Designing a minibinder against ribose 1,5-bisphosphate phosphokinase

The target is ribose 1,5-bisphosphate phosphokinase from a Paracoccaceae bacterium.

Target sequence: MQKNLKGKIITVVGPSGVGKDTLIQNARKILPFYFPKRIITRLENEKENEDFISVSLEEFRDKKKRGEFSLLWEAHEIHYGIPISVDQKINEGNIVIFNGSREAIPLIKKKFSELKIIHIHADKKILEKRLLLRGRESLDQIKLRLNRQNFQINKDAIVINNNKLISLVLKEFIEKINLISRSD

Starting binder sequence: MSELEKFYVIVDLEQIAEDLADESRFLAGFTEDLAEKGADEKIVEKLQYLADELERTSKNVREVVEIMKQ

Folding the sequences together gives this model.
């Protein structure tokens, strides 16, 4: 008997520099699932690795008035939105995958019953080195940022360690997504 | 090499290119700090040249990626 199944949201979480966006961008190239871009009031020139849609605060407020967001939240004076198209994709039974901040998880859970969490982990020293090489932050500033992001792994999260070649991590990431897509 | 094997090799090569670019930017910044502290001009010039070499190597790796995509 075939069920009328709603789609699933897979949110990918983890600290800055852990490689979330690299994994998402590459998985999108070969998986048949929906990978929405986030809409963020962060400036275009402040993009790190994430492929997001940069908008002004005025544009964000206009989009909100027009009902263009499925979810929206604010952190550190930056506004984040997930496009309304996610609602349709979920209702059609599709799998939706996006970078979810820790602040977004309660909102996602409140709106969508089928949330799966993939937590990307890496050793703190690997993160420190990566952030030091990429930015002009001091090591002390990086340690403070990582300590603020010292987030306990959700007990129901699938954990993937990014301590090896990115191709191997990506293979595991794709495997976990496919397993989620086939689950009840 | 299968298309899937090629895809994963490209993913690794793209990461290598990005890491090289990151090291280039780090070395360039390190070199600017040394110059501000009064380091010998010849040392500063050699370090800046090495930072430039890292950036060029990064671009060459990206060219290999483009060849593989053909």
């Amino acid at each position: 008997m075939q069920k009328n199944l709603k789609g699933k949201i897979i949110t990918v979480v983890g600290p800055s520099g852990v490689g979330k966006d690299t994994l998402i961008q590459n998985a999108r190239k070969i998986l048949p699932f929906y990978f929405p871009k986030r809409i963020i009031t962060r400036l275009e020139n402040e993009k790190e690795n994430e492929d997001f849609i940069s908008v002004s605060l005025e544009e964000f407020r206009d989009k909100k008035k027009r009902g263009e967001f499925s979810l929206l939240w604010e952190a550190h004076e930056i506004h984040y939105g997930i496009p309304i198209s996610v609602d349709q994709k979920i209702n059609e039974g599709n799998i939706v995958i996006f970078n979810g901040s820790r602040e977004a998880i309660p909102l996602i859970k409140k709106k969508f019953s089928e949330l799966k969490i993939i937590h990307i982990h890496a050793d703190k020293k690997i993160l420190e080195k990566r952030l030091l090489l990429r930015g002009r932050e001091s090591l002390d500033q990086i340690k403070l940022r990582l300590n603020r992001q010292n987030f306990q792994i959700n007990k129901d999260a699938i954990v993937i360690n990014n301590n090896k070649l990115i191709s191997l991590v990506l293979k595991e990431f794709i495997e976990k997504i496919n397993l989620i897509s086939r689950s009840d | 090499m299968s298309e899937l094997e090629k895809f994963y090799v490209i993913v690794d090569l793209e990461q290598i290119a990005e890491d090289l670019a990151d090291e280039s930017r780090f070395l360039a910044g390190f070199t600017e700090d040394l110059a501000e502290k009064g380091a010998d001009e010849k040392i500063v010039e050699k370090l800046q040249y090495l930072a430039d070499e890292l950036e060029r190597t990064s671009k060459n790796v990206r060219e290999v990626v483009e060849i593989m995509k053909q």

Every structure and every effect on binding described here is a computational prediction, not a measurement.

Trial 1. Problem: What is the predicted binding consequence of mutating the binder's glutamate 5 to aspartate? Solution: Essentially unaltered binding. The mutation shortens a side chain on the first helix while keeping its negative charge. Neither residue makes steady contact with the target, so there is probably little to gain or lose. The starting design remains the parent sequence, the best so far and the one that receives the next mutation.

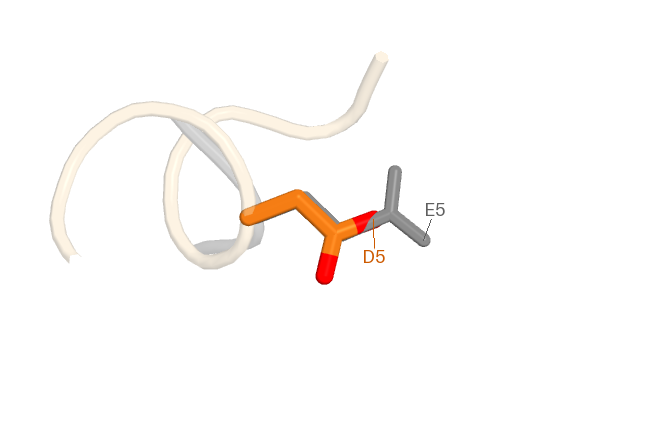
Glutamate 5 to aspartate, with no target residue close enough to draw; close-ups show the old side chain in gray, the new in orange and target residues in blue. Only one of the repeated predictions is pictured each time, with dashes for its possible hydrogen bonds; the text counts only contacts that most of the models share.

Trial 2. Problem: How does mutating valine 11 to glutamine affect the computed favourability of binding? Solution: It falls sharply. Val11, on the binder's first helix, rests against the target's Asn26, Ile166 and Leu170. With glutamine, the binder cannot be placed reliably on the target. A longer, polar side chain is probably a poor fit for this largely hydrophobic spot, and Val11 stays.

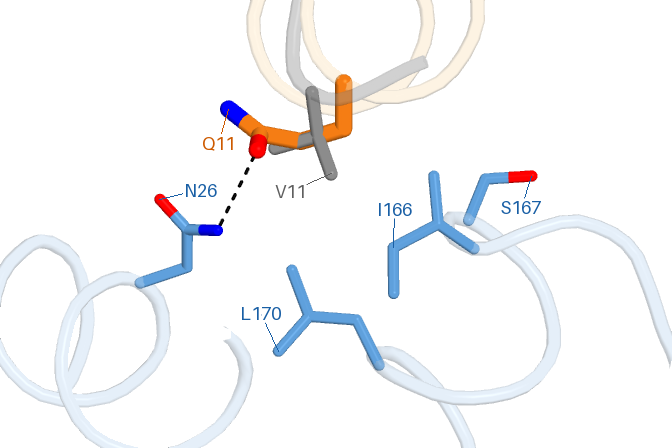
Valine 11 to glutamine, with the target's Asn26, Ile166, Ser167 and Leu170.

Trial 3. Problem: With glutamine 48 mutated to lysine, is the binder expected to hold the target more tightly? Solution: Seemingly not; its predicted grip stays similar. This position lies on the second helix and has no lasting contact with the target in either form, which may be why the added positive charge matters so little. The parent sequence is unchanged.

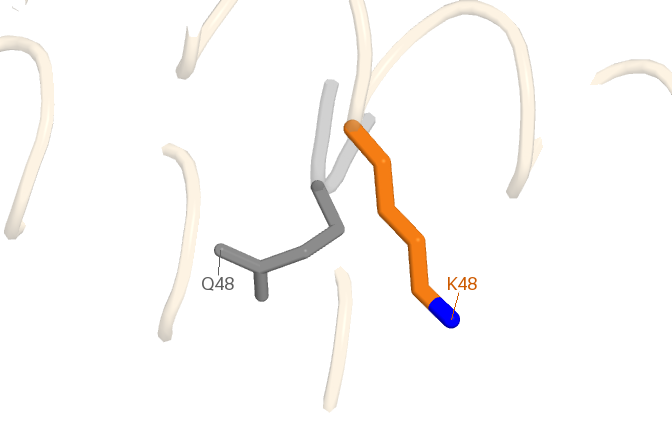
Glutamine 48 to lysine, with no target residue near enough to draw.

Trial 4. Problem: Is mutating glutamate 18 to lysine harmful or helpful? Solution: Neither, by prediction. Glu18, on the binder's first helix, only grazes the target's Asn49. Lysine reverses the charge and sits near the target's Arg134, which is also positive. We might expect repulsion, but flexible side chains at the edge of an interface may be able to accommodate it. The mutation is not adopted.

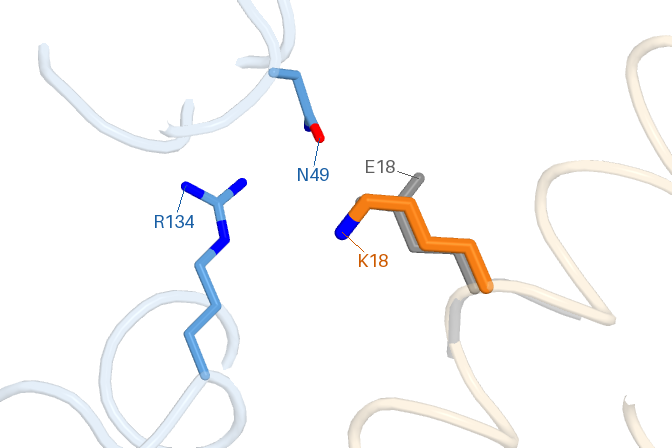
Glutamate 18 to lysine, with the target's Asn49 and Arg134.

Trial 5. Problem: Say we mutate aspartate 12 to glycine. Gain, loss, or no real change in binding? Solution: A predicted loss. Asp12, on the binder's first helix, lies against the target's Ser167 and hydrogen bonds to both its backbone and its side chain. The glycine variant has no dependable modelled position on the target. Glycine lacks a side chain to make those bonds and tends to destabilise helices, and either could contribute. Asp12 is retained.

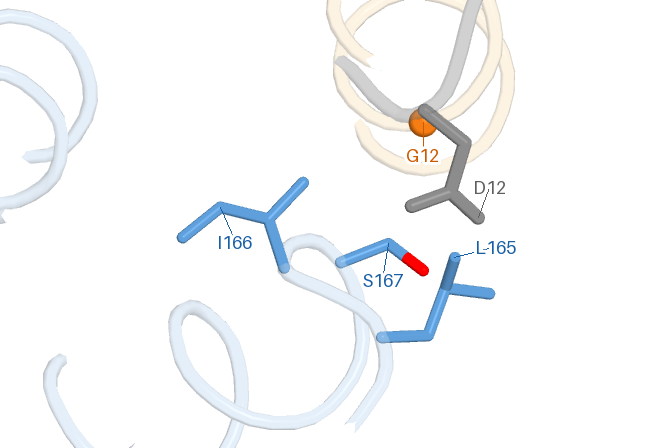
Aspartate 12 to glycine, with the target's Leu165, Ile166 and Ser167.

Trial 6. Problem: What does mutating aspartate 12 to glutamate mean for predicted binding? Solution: It is about the same. Glutamate preserves both kinds of hydrogen bond to the target's Ser167, adds one to the backbone of Ile166, and leans on Leu165 in place of Ser167. The extra bond brings no evident benefit, suggesting that the carboxylate matters more than its exact reach. The parent sequence keeps aspartate.

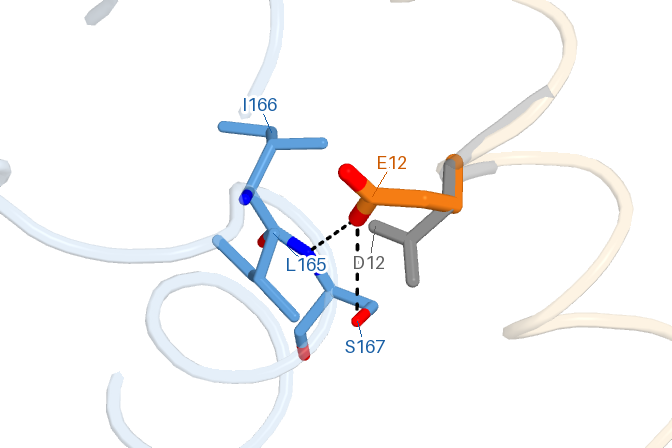
Aspartate 12 to glutamate, with the target's Leu165, Ile166 and Ser167.

Trial 7. Problem: What happens to the computed favourability of binding when we mutate tyrosine 8 to aspartate? Solution: It drops steeply. Tyr8, on the binder's first helix, lies across the target's Ser167, Leu170 and Lys171. The aspartate variant yields no trustworthy arrangement of the complex. A short, charged side chain probably cannot replace the broad surface of the ring, even with a target lysine nearby. Tyr8 stays.

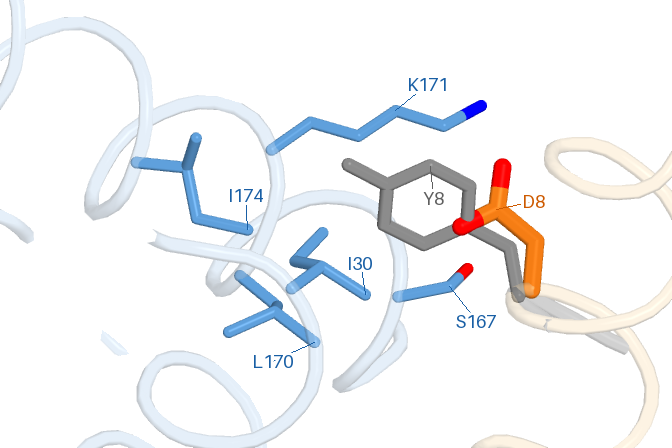
Tyrosine 8 to aspartate, with the variant laid onto the earlier design's pose beside the target's Ile30, Ser167, Leu170, Lys171 and Ile174.

Trial 8. Problem: Does mutating glutamate 23 to methionine tighten the binder's modelled hold on the target? Solution: Seemingly yes, and by a large margin. Glu23, on the binder's first helix, touches the target's Leu133, whereas Met23 has no steady target contact, so the contacts do not explain the gain. Removing a charge from beside a hydrophobic residue may help, as may methionine's readiness to form a helix. This variant becomes the parent sequence.

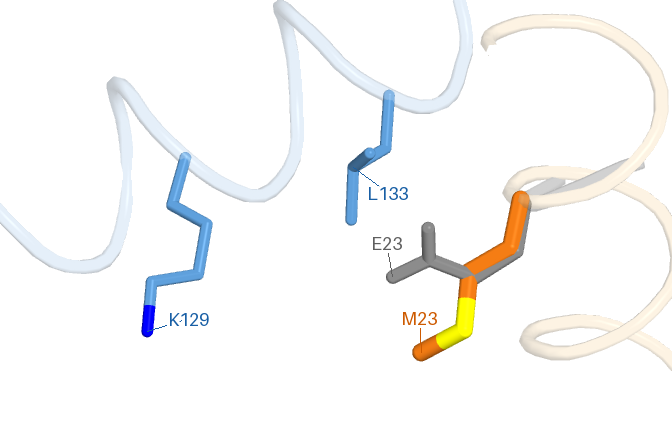
Glutamate 23 to methionine, with the target's Lys129 and Leu133.

Trial 9. Problem: Does mutating tyrosine 8 to histidine help or harm? Solution: It harms predicted binding. Histidine meets the same target residues as tyrosine, Ser167, Leu170 and Lys171, so the identity of its partners cannot account for the difference. Its smaller, more polar ring may cover them less well. The parent sequence keeps Tyr8.

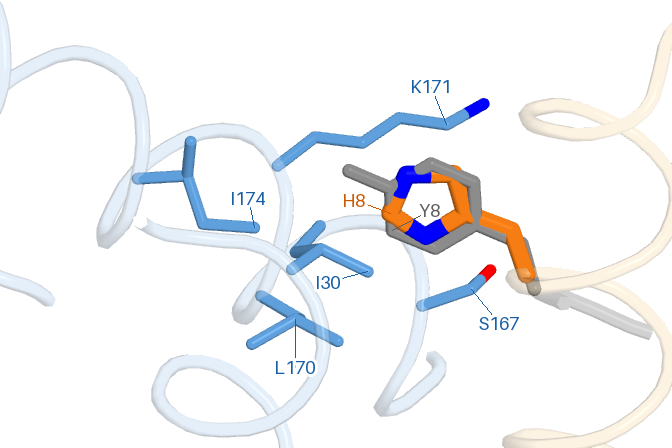
Tyrosine 8 to histidine, with the target's Ile30, Ser167, Leu170, Lys171 and Ile174.

Trial 10. Problem: Suppose we mutate aspartate 12 to serine. Does binding gain, lose or stay level? Solution: It is predicted to lose. Serine still hydrogen bonds to the side chain of the target's Ser167, but gives up the backbone bond and the close packing. Farther along the helix, the binder's Asp22 loses contact with the target's Leu133. Since glutamate is tolerated here, a hydroxyl seems an incomplete substitute for a carboxylate. The mutation is set aside.

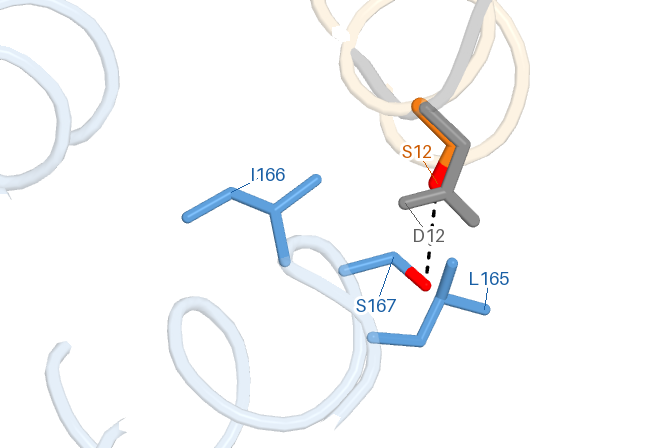
Aspartate 12 to serine, with the target's Leu165, Ile166 and Ser167.

Trial 11. Problem: How would we summarise the effect of mutating tyrosine 8 to threonine? Solution: Reduced binding, by prediction. Threonine still touches the target's Ser167 but no longer reaches Leu170 or Lys171. Taken with aspartate and histidine, this suggests that the position benefits from a large, mostly nonpolar ring. Tyr8 is kept.

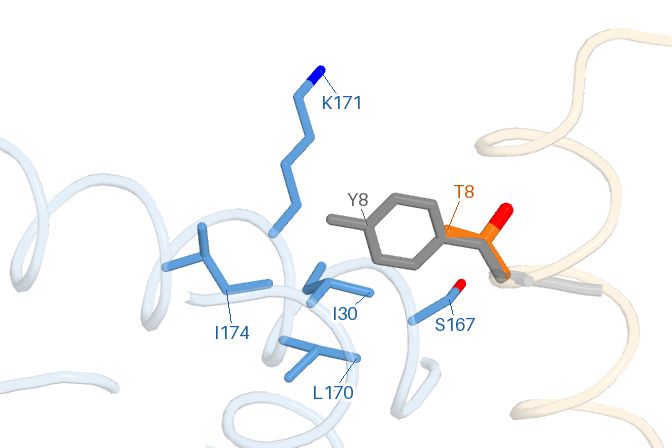
Tyrosine 8 to threonine, with the target's Ile30, Ser167, Leu170, Lys171 and Ile174.

Trial 12. Problem: How does the computed favourability of binding respond to mutating phenylalanine 7 to lysine? Solution: It goes far down. Phe7, on the binder's first helix, nestles among the target's Asn26, Lys29, Ile30 and Leu170. Lysine trades all of this for a hydrogen bond to the backbone of Lys29. Other contacts shift: the binder's Leu4, Tyr8 and Val11 pick up the target's Ile30, Ile174 and Ser167, respectively, while Val11 leaves Leu170 and the binder's Phe26 leaves the target's Leu132. The ring appears to help seat the whole helix, and it stays.

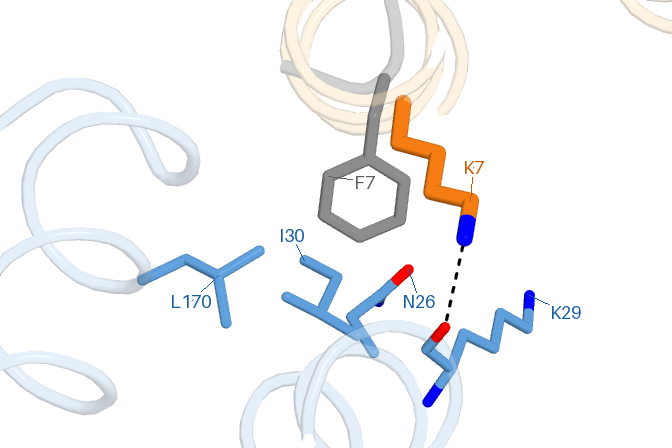
Phenylalanine 7 to lysine, with the target's Asn26, Lys29, Ile30 and Leu170.

Trial 13. Problem: Is the binder predicted to grip more tightly if we mutate aspartate 22 to glutamate? Solution: Seemingly not; its grip loosens. In the current parent sequence, Asp22 on the first helix sits against the target's Leu133 and Arg134 and forms a salt bridge with the arginine. Glutamate has the same charge, yet only brushes these residues and makes no bridge. Its extra carbon probably misplaces the carboxylate, and Asp22 is retained.

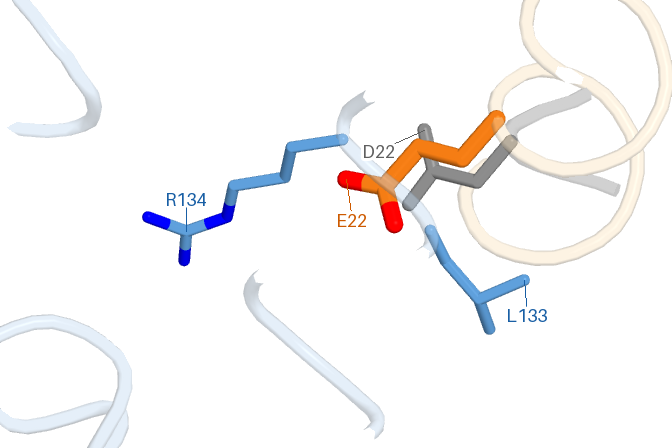
Aspartate 22 to glutamate, with the target's Leu133 and Arg134.

Trial 14. Problem: In the parent sequence that carries Met23, is mutating aspartate 12 to glycine harmful or helpful? Solution: Very harmful, the prediction says. Glycine makes only glancing contact with the target's Ser167, and the hydrogen bonds are gone. The binder's Tyr8 exchanges the target's Ser167 for Ile174, and its Val11 loses the target's Ile166. The carboxylate may therefore help hold its neighbours in place too. Asp12 stays.

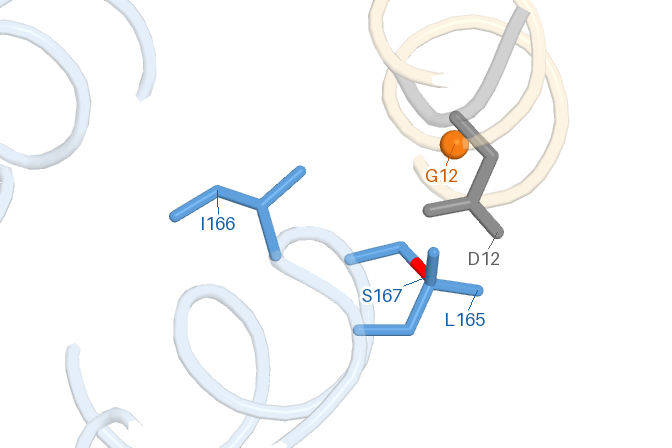
Aspartate 12 to glycine in the Met23 design, with the target's Leu165, Ile166 and Ser167.

Trial 15. Problem: Say we mutate glutamate 32 to isoleucine. Gain, loss, or no real change? Solution: A predicted gain. This position on the binder's first helix has no steady target contact before or after, and the binder's Asp22 even stops pressing against the target's Arg134. The contacts thus leave the improvement unexplained, though an indirect effect through the binder's own fold is possible. The mutation is carried forward.

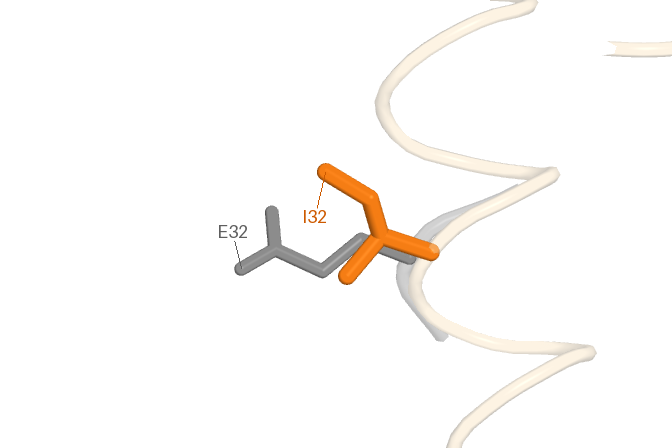
Glutamate 32 to isoleucine, with no target residue close enough to draw.

The best design overall carries two mutations, glutamate 23 to methionine and glutamate 32 to isoleucine. Its predicted binding is far better than that of the starting design, and its interface is modelled with confidence.

Final binder sequence: MSELEKFYVIVDLEQIAEDLADMSRFLAGFTIDLAEKGADEKIVEKLQYLADELERTSKNVREVVEIMKQ

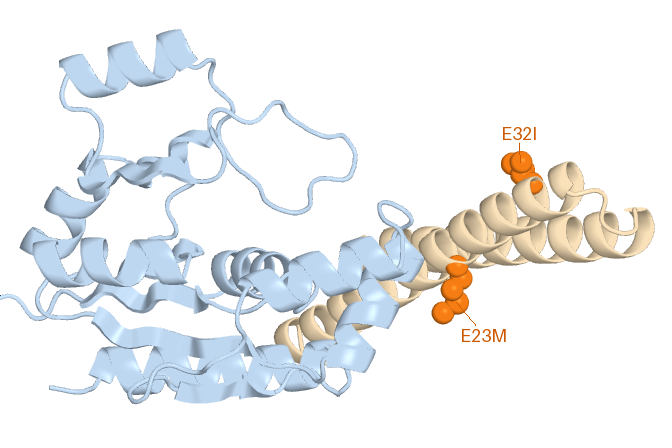
The whole final complex, with the target in pale blue, the binder in pale orange and the side chains that differ from the start as orange spheres.

What, then, does this target want from a binder? The predictions favour one helix presenting a hydrophobic cluster beside an acidic anchor. The binder's Phe7, Tyr8 and Val11 converge on the target's Leu170, with large aromatic rings preferred at 7 and 8 and a compact nonpolar side chain at 11. Binder position 12 calls for a carboxylate, from aspartate or glutamate, that hydrogen bonds to the backbone and side chain of the target's Ser167.

Farther along, the binder's Asp22 and Phe26 meet the target's Leu133, and Phe26 also meets Leu132. Aspartate is preferred to glutamate at 22, although its salt bridge is absent from the final model. The binder's Gln15 touches the target's Ile166, and its Arg25 lies near the similarly charged Lys47 of the target, but neither these binder residues nor Phe26 are tested by mutation.

The predictions also favour methionine at binder position 23 and isoleucine at 32 over glutamate, for reasons the contacts leave open, and are indifferent to the mutations tried at 5, 18 and 48. They argue against polar or charged replacements at 7, 8 and 11, against lengthening the side chain at 22, and against giving up the carboxylate at 12.